The target was the DUF4327 domain-containing protein from Halomicronema hongdechloris.

Target sequence: MQDTMTNQQVAHPMMKFQRQVQSLVNSKVVKSHDPLWKIALLFGNDWAYWRRELEEFDFTTQDPIEELLAVESWEE

Starting antibody Fv, numbered sequentially along each chain: VH: EVQLQQSGAELVKPGASVKLSCTASGFSITRAKFHWVKQRPEQGLEWIGRIQVSINITKYDPKFQGKATITADTSSNAAYLQLSSLTSEDTAVYFCAREKNGLGYWGQGTLVTVSS VL: DIVLTQSPASLAVSLGQRATISCRASESLYNGEDDWLHWYQQKPGQPPKLLIYRASNLASGIPTRFSGSGSRTDFTLTINPVEADDVATYYCQQQYDLPWAFGGGTKLEIK

Structure prediction before any mutation:
Amino acid sequence: MQDTMTNQQVAHPMMKFQRQVQSLVNSKVVKSHDPLWKIALLFGNDWAYWRRELEEFDFTTQDPIEELLAVESWEE
Amino acid sequence: EVQLQQSGAELVKPGASVKLSCTASGFSITRAKFHWVKQRPEQGLEWIGRIQVSINITKYDPKFQGKATITADTSSNAAYLQLSSLTSEDTAVYFCAREKNGLGYWGQGTLVTVSS
Amino acid sequence: DIVLTQSPASLAVSLGQRATISCRASESLYNGEDDWLHWYQQKPGQPPKLLIYRASNLASGIPTRFSGSGSRTDFTLTINPVEADDVATYYCQQQYDLPWAFGGGTKLEIK
């Protein structure tokens, strides 16, 4: 959601995931060219949920992390 | 029903360029991944590259860097393959395919013939 | 780059018999969750058709007489029993590391 109006917008769950993954890259825990499956253990029990969400958006665990990080909008 | 309809056969001269199209029906390409695959006569399948449409990011086999350009246009619901500086080695059938658990949906192929 | 080697290059099998096609990868295709190896069938004048994805999952609409097995570097496509409609060339494909790659193909004929 654009911040052109005001106030508290409920962020799409994938935005939260995306920010968490960006933090892992910034901290050099993983590299942006690594495939998504490399973060699986870092999410523990939550990975099954995020894997399913990734598939809903036509990502696979073989896709590079940088492709997830490049998404600008999760609506629709 | 999901369908990928490719553009018609091309007969072109060496040094020219061509742009092949792959139009989707039965789904929107906005989040799709499309691949292009080359098959020369009597030879196997060669992966050219793919585009992740939602983020407009492409990946290529290094052998096709500079030869192939993959694009997509969500308004026409189509993906494209442009081949430049054509030589006889580019004579082949070119397939588009949509990735969904492997390459699950394929176009019918487009024959490109490069002759002098 | 990952090289996929299929064997045999061709085989002839009697109707009703079992056909086995091998695909060997130069590196493991296992990512900790799945083996990223797919199988396709191609008949002359037609596009390839997906049979098996991620080593052992049967694609939608594909008969159960097709099955995939193996892991890491060694994979097998099994057709049992072979029917006349199975005359085709079969390709494996890896989706583990760029560039994605196909095997050289295996031609199946009826003896």

All structures and outcomes described here were computational predictions of the binding interface, not measurements.

The first variant combined light-chain E33D and Y96K. The short version: likely worse binding than the starting design, which remained the reference. Light-chain E33 had formed a salt bridge with target R51 and a hydrogen bond with target W47, whereas the shorter aspartate met target W37 and T61 instead. The lysine lost the backbone hydrogen bond that light-chain Y96 had made to target Q62. Either mutation could have been responsible.

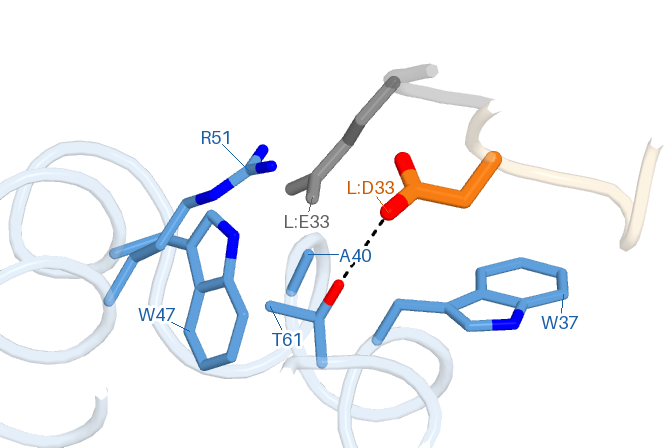
Light-chain E33D, with the old side chain in gray, the new one in orange, and target W37, W47, R51 and T61 in blue. These views use one predicted model apiece and draw its polar contacts as dashes; the discussion ignores those that don't recur across predictions.

Heavy-chain R31I yielded a binder predicted to grip the target about as firmly as the reference, and it was not kept. Isoleucine preserved the contact with target F57 but gave up arginine's hydrogen bonds to the backbone of target E75 and E76. Those bonds may have been worth little, or new contacts with target D58 and F59 may have compensated.

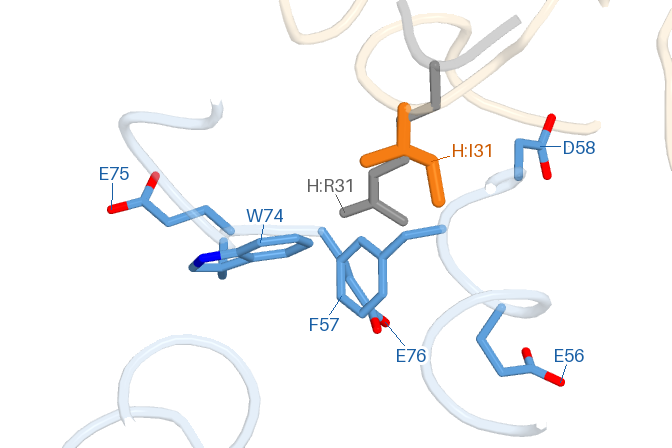
Heavy-chain R31I beside target F57, D58, E75 and E76.

With heavy-chain A32S, binding was likely to be comparable, and the reference stood. Alanine had only grazed target D58, and the serine hydroxyl found no lasting partner on the target. Elsewhere, heavy-chain R98 lost its salt bridge to target D58, while light-chain Y96 gained contact with target W37.

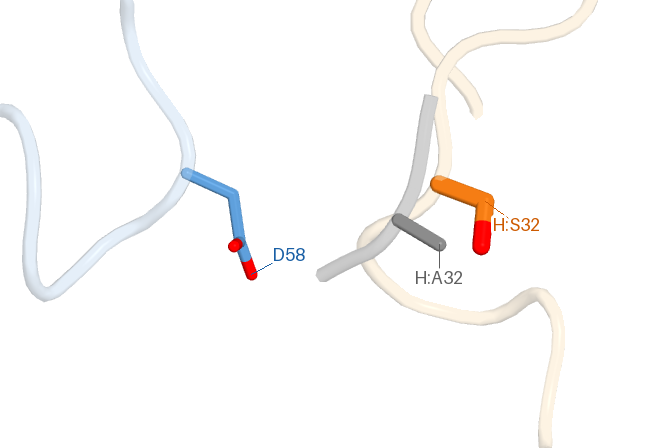
Heavy-chain A32S near target D58.

Heavy-chain Q52Y and I55H came next, and the verdict was likely worse binding, so neither was retained. Tyrosine rested against target E67, which glutamine had only brushed. However, heavy-chain I55 had covered target E67, A70 and V71, and histidine held only A70. A polar ring may have fitted that largely nonpolar patch less well, although the tyrosine could also have contributed.

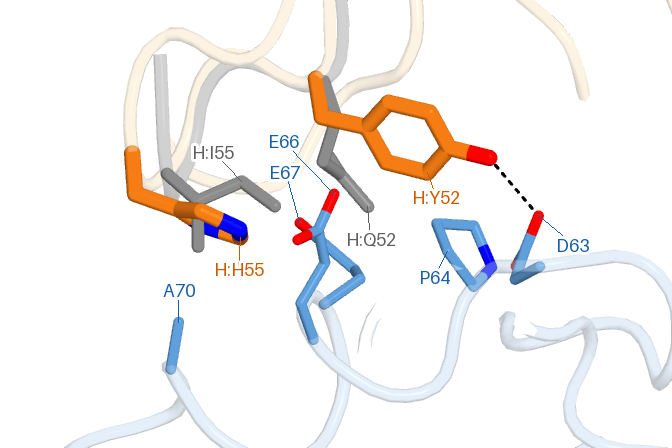
Heavy-chain Q52Y and I55H near target E66, E67 and A70, with the old binder laid onto the new pose.

Light-chain N31F gave a binder expected to hold the target far less firmly than the reference, and it was dropped. Asparagine had hydrogen-bonded to target T61 and Q62 while lying against target W37. The variant could not be placed reliably on the target, so its contacts were unknown. Phenylalanine could not have supplied those side-chain bonds and may also have been too bulky.

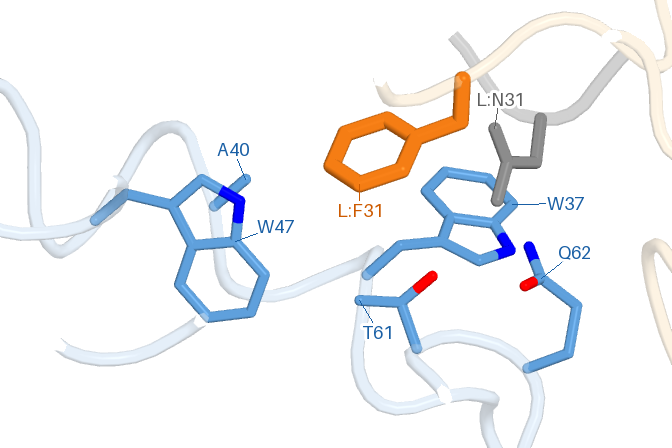
Light-chain N31F among target W37, W47, T61 and Q62.

When heavy-chain S54Q and light-chain L98M were made together, binding was likely to be better, and this variant became the reference. Neither original residue had engaged the target consistently. The longer glutamine reached target V71, and methionine just reached target P64. Heavy-chain Q52 also settled against target E67 and light-chain Y96 against target W37, while heavy-chain R31 replaced R98 as a salt-bridge partner of target D58. Extra reach at the interface margins plausibly helped, but neither mutation was tested alone.

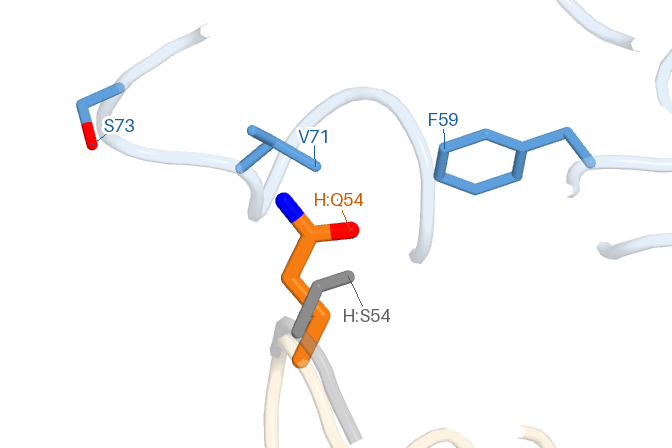
Heavy-chain S54Q with target F59, V71 and S73.

The short version for heavy-chain R31I with light-chain Y96W: likely worse binding than the new reference, so both were discarded. Tryptophan reproduced tyrosine's contacts with target W37 and Q62. Isoleucine stayed against target F57 but lost the salt bridge to target D58, which heavy-chain R98 resumed, and heavy-chain Q52 left target E67. Since R31I had been about neutral earlier, either the arginine mattered more in this reference or tryptophan carried a cost that its contacts did not reveal.

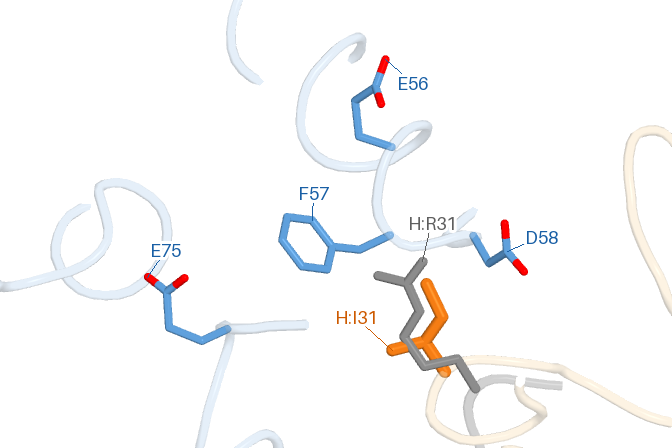
Heavy-chain R31I with target E56, F57, D58 and E75.

Light-chain W36L yielded a binder with a far weaker predicted grip than the reference, and it was rejected. This framework tryptophan had lain across target T60 and Q62, whereas leucine reached only Q62. Heavy-chain Q52 and I57 also lost contact with target E67. The broad indole ring probably gave the target loop a platform that a smaller, branched side chain could not provide.

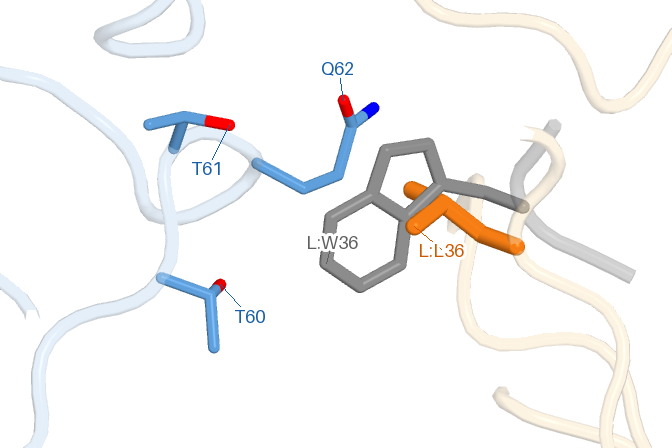
Light-chain W36L beside target T60, T61 and Q62.

With light-chain N31D and W36L combined, binding was likely to be far poorer, and the reference was unchanged. Leucine again missed target T60. Aspartate kept asparagine's contacts with target W37 and T61 but lost the hydrogen bond to target Q62, possibly because a carboxylate lacks the amide's donor group. W36L had been very costly alone, so the aspartate's share could not be judged.

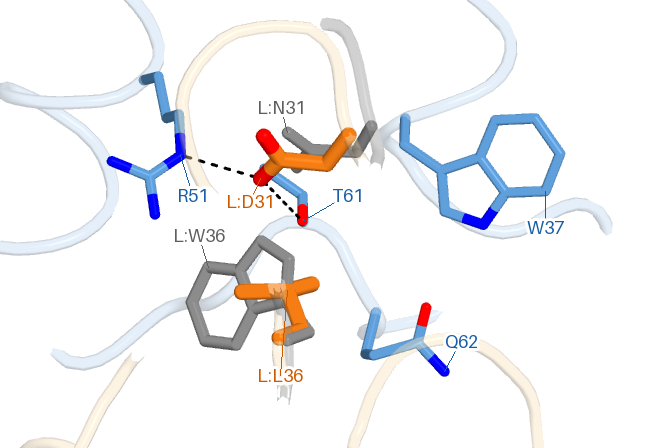
Light-chain N31D and W36L near target W37, R51, T61 and Q62, with the old binder laid onto the new pose.

For heavy-chain K59Y, the answer was likely better binding, and the mutation entered the reference. Lysine had offered a salt bridge to target E66. Tyrosine hydrogen-bonded to target E66 and H33 and set its ring against target H33 and P64. An exposed salt bridge often earns little in competition with water, so keeping a polar link while covering a proline may have been the better trade.

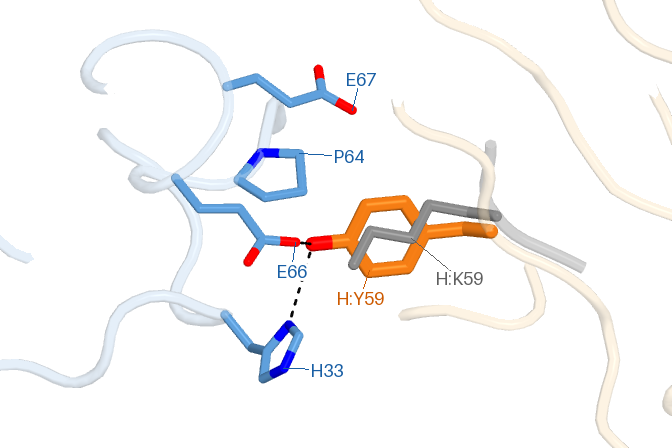
Heavy-chain K59Y with target H33, P64, E66 and E67.

Light-chain N31Q produced a binder modelled as gripping far less firmly than the reference, and it was set aside. Glutamine still touched target W37 but lost the hydrogen bonds to target T61 and Q62. Nearby, light-chain E33 lost its bond to target W47, although the backbone of light-chain G32 gained one to target R51. Because glutamine carried the same amide one carbon farther out, the site appeared to demand exact placement of that group.

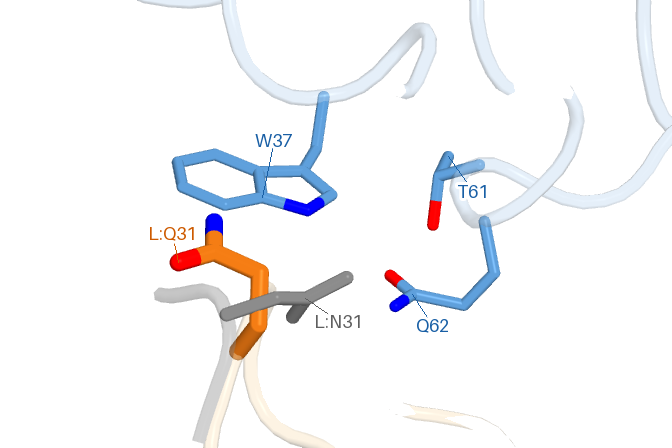
Light-chain N31Q beside target W37, T61 and Q62.

Once heavy-chain K33L was made, binding was likely to be far poorer, so the lysine stayed. It had formed a salt bridge with target D63 and a hydrogen bond to the backbone of target D58. No dependable arrangement of the complex emerged with leucine. A hydrocarbon side chain would presumably have left this acidic loop without an important partner.

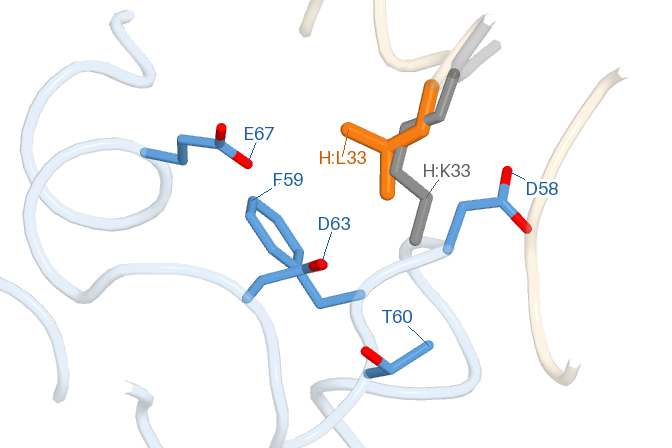
Heavy-chain K33L among target D58, F59, T60 and D63.

Light-chain N31D with W36F meant, in short, likely far worse binding, and neither went forward. Aspartate remained against target W37 without asparagine's hydrogen bonds, and phenylalanine contacted target Q62 but no longer T60. The bonds from light-chain E33 to target W47 and from the light-chain Q95 backbone to target Q62 also disappeared. The polar network around this loop seemed to have loosened, though the two mutations' effects could not be separated.

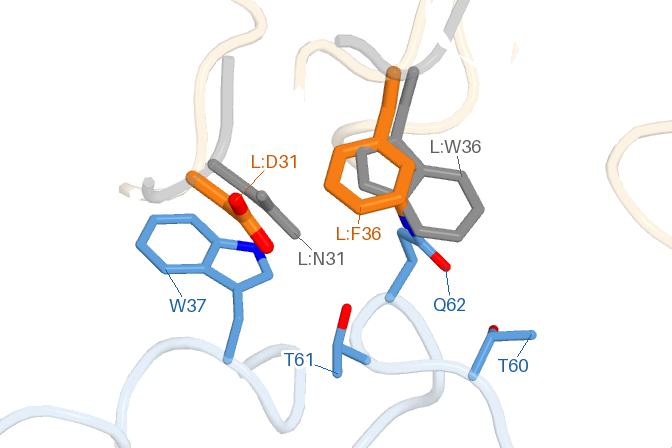
Light-chain N31D and W36F with target W37, T60, T61 and Q62.

Light-chain W36Y yielded a binder predicted to hold less firmly than the reference, and tryptophan was retained. Like leucine and phenylalanine, tyrosine kept the contact with target Q62 and lost the one with target T60. The penalty was clear but milder than leucine's had been against the earlier reference, suggesting that a single aromatic ring replaced part of the indole's surface.

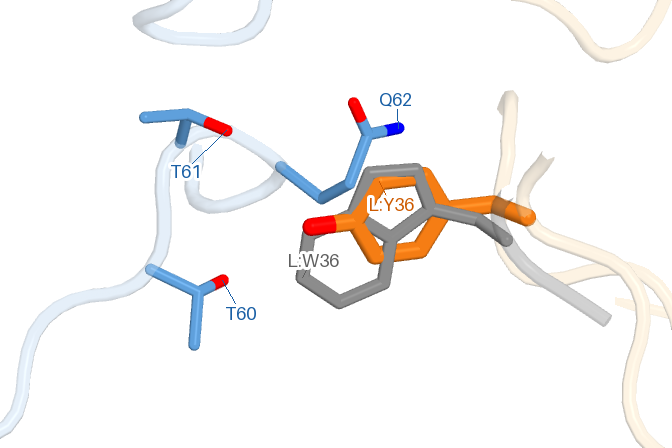
Light-chain W36Y beside target T60, T61 and Q62.

With heavy-chain K33Y, binding was expected to be far poorer, and the reference again stood. As with leucine, the binder's position was too uncertain for new contacts to be read. Tyrosine could in principle have donated a hydrogen bond to the target D58 backbone, but it had no charge to pair with target D63. Both replacements therefore pointed to a need for lysine's positive charge, and perhaps its slender shape.

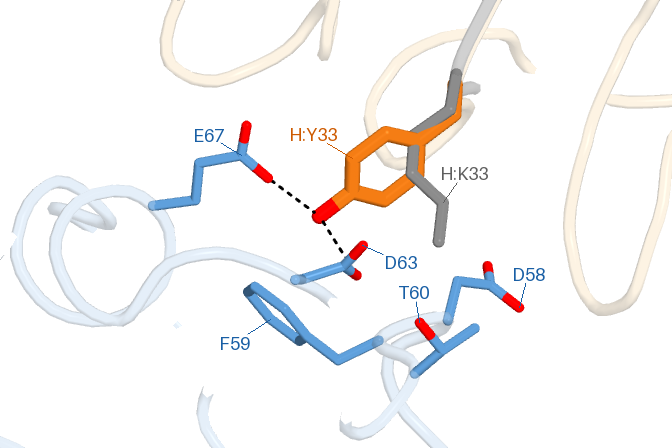
Heavy-chain K33Y among target D58, F59, T60 and D63.

The short version for heavy-chain Q52H: likely better binding, which made this variant the reference. Glutamine had simply leaned on target E67. Histidine kept that contact, added a hydrogen bond to the same glutamate and met target F59. Elsewhere, heavy-chain R31 and Y59 gained packing with target D58 and E67 respectively, and light-chain W36 gained a hydrogen bond to target Q62. A compact ring able to donate a hydrogen bond seemed well suited to a site between an aromatic and an acidic residue.

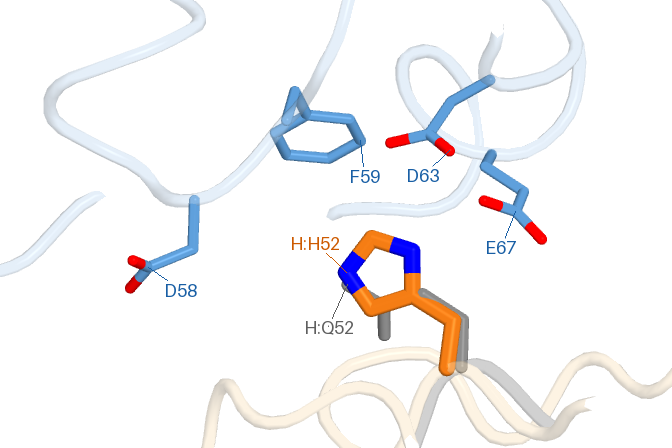
Heavy-chain Q52H with target D58, F59, D63 and E67.

Light-chain D35Y gave a binder computed to grip about as firmly as the reference, and it was not adopted. Neither aspartate nor tyrosine made a persistent contact with the target, which probably explained why so large a change in charge and size mattered so little.

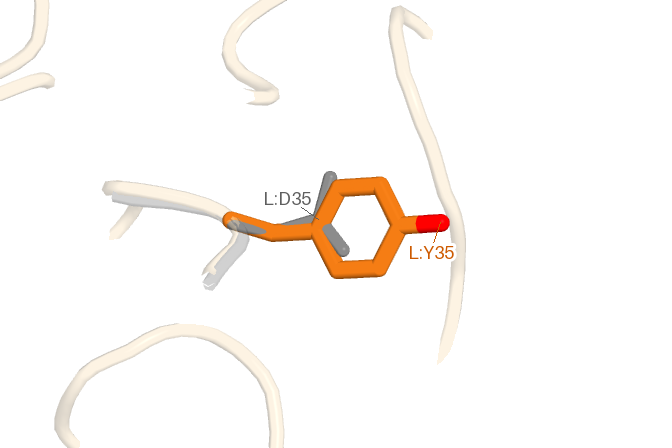
Light-chain D35Y, with no target residue close enough to be drawn.

With heavy-chain T58S, binding was likely to be comparable, and the threonine was kept. Although this position lay between the contacting heavy-chain residues I57 and Y59, it had no stable hold on the target before or after the mutation. Removing a methyl group apparently left the interface undisturbed.

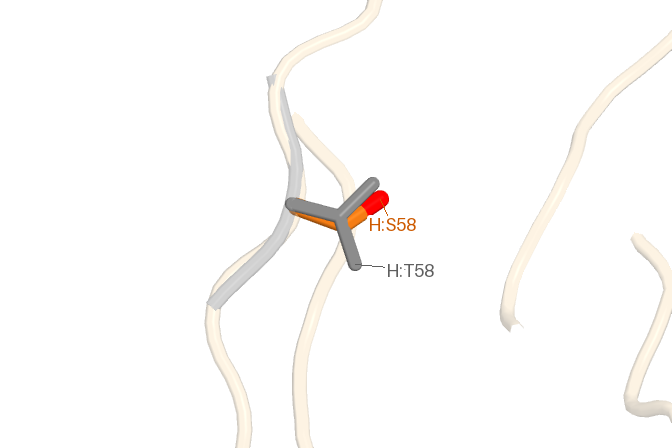
Heavy-chain T58S, with no target residue near enough to show.

The best design overall carried heavy-chain Q52H, S54Q and K59Y together with light-chain L98M. It was predicted to bind far better than the starting design, and its interface was modelled with confidence.

Final design: VH: EVQLQQSGAELVKPGASVKLSCTASGFSITRAKFHWVKQRPEQGLEWIGRIHVQINITYYDPKFQGKATITADTSSNAAYLQLSSLTSEDTAVYFCAREKNGLGYWGQGTLVTVSS VL: DIVLTQSPASLAVSLGQRATISCRASESLYNGEDDWLHWYQQKPGQPPKLLIYRASNLASGIPTRFSGSGSRTDFTLTINPVEADDVATYYCQQQYDMPWAFGGGTKLEIK

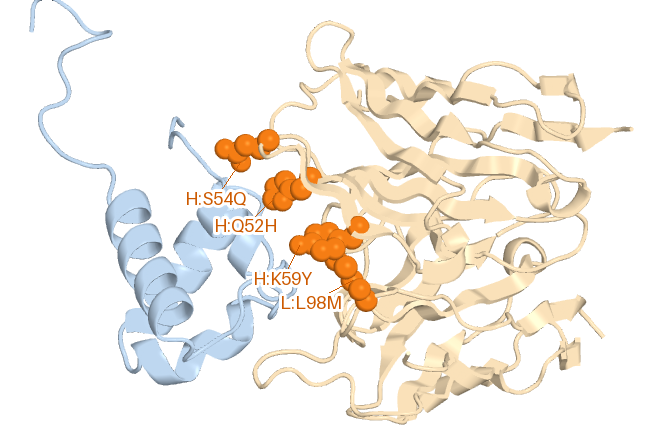
The whole final complex, with the target in pale blue, the binder in pale orange and the side chains that differ from the start as orange spheres.

Above all, the predictions favored preserving the residues that held the target loop from D58 to D63. Heavy-chain position 33 called for the positively charged lysine facing target D63, light-chain position 31 for the short amide of asparagine at target T61 and Q62, and light-chain position 36 for a tryptophan broad enough to span target T60 and Q62. Complementary charges surrounded this core, with heavy-chain R31 and K100 at target D58, heavy-chain R50 at target D63 and E67, and light-chain E33 at target R51. Their individual value was less certain, since R50 and K100 were never mutated, E33 changed only in a pair, and R31 was replaceable in the starting design.

The predicted gains came mainly along target P64 to V71. There the predictions favored rings that could both pack and hydrogen-bond, namely histidine at heavy-chain 52 and tyrosine at heavy-chain 59. In the final complex that tyrosine engaged target P64, E66 and E67, though no longer target H33. The longer side chains of heavy-chain Q54 and light-chain M98 were favored as a pair, reaching target V71 and P64, while nonpolar heavy-chain I55 remained over target A70 and V71.

The predictions argued against removing the charge at heavy-chain 33, enlarging light-chain 31 even by one carbon, or shrinking light-chain 36. The pairs containing light-chain N31D, E33D or Y96W, or heavy-chain I55H, were also disfavored, without isolating a cause. Mutations at heavy-chain 32 and 58 and light-chain 35, which had little or no contact with the target, offered no predicted benefit.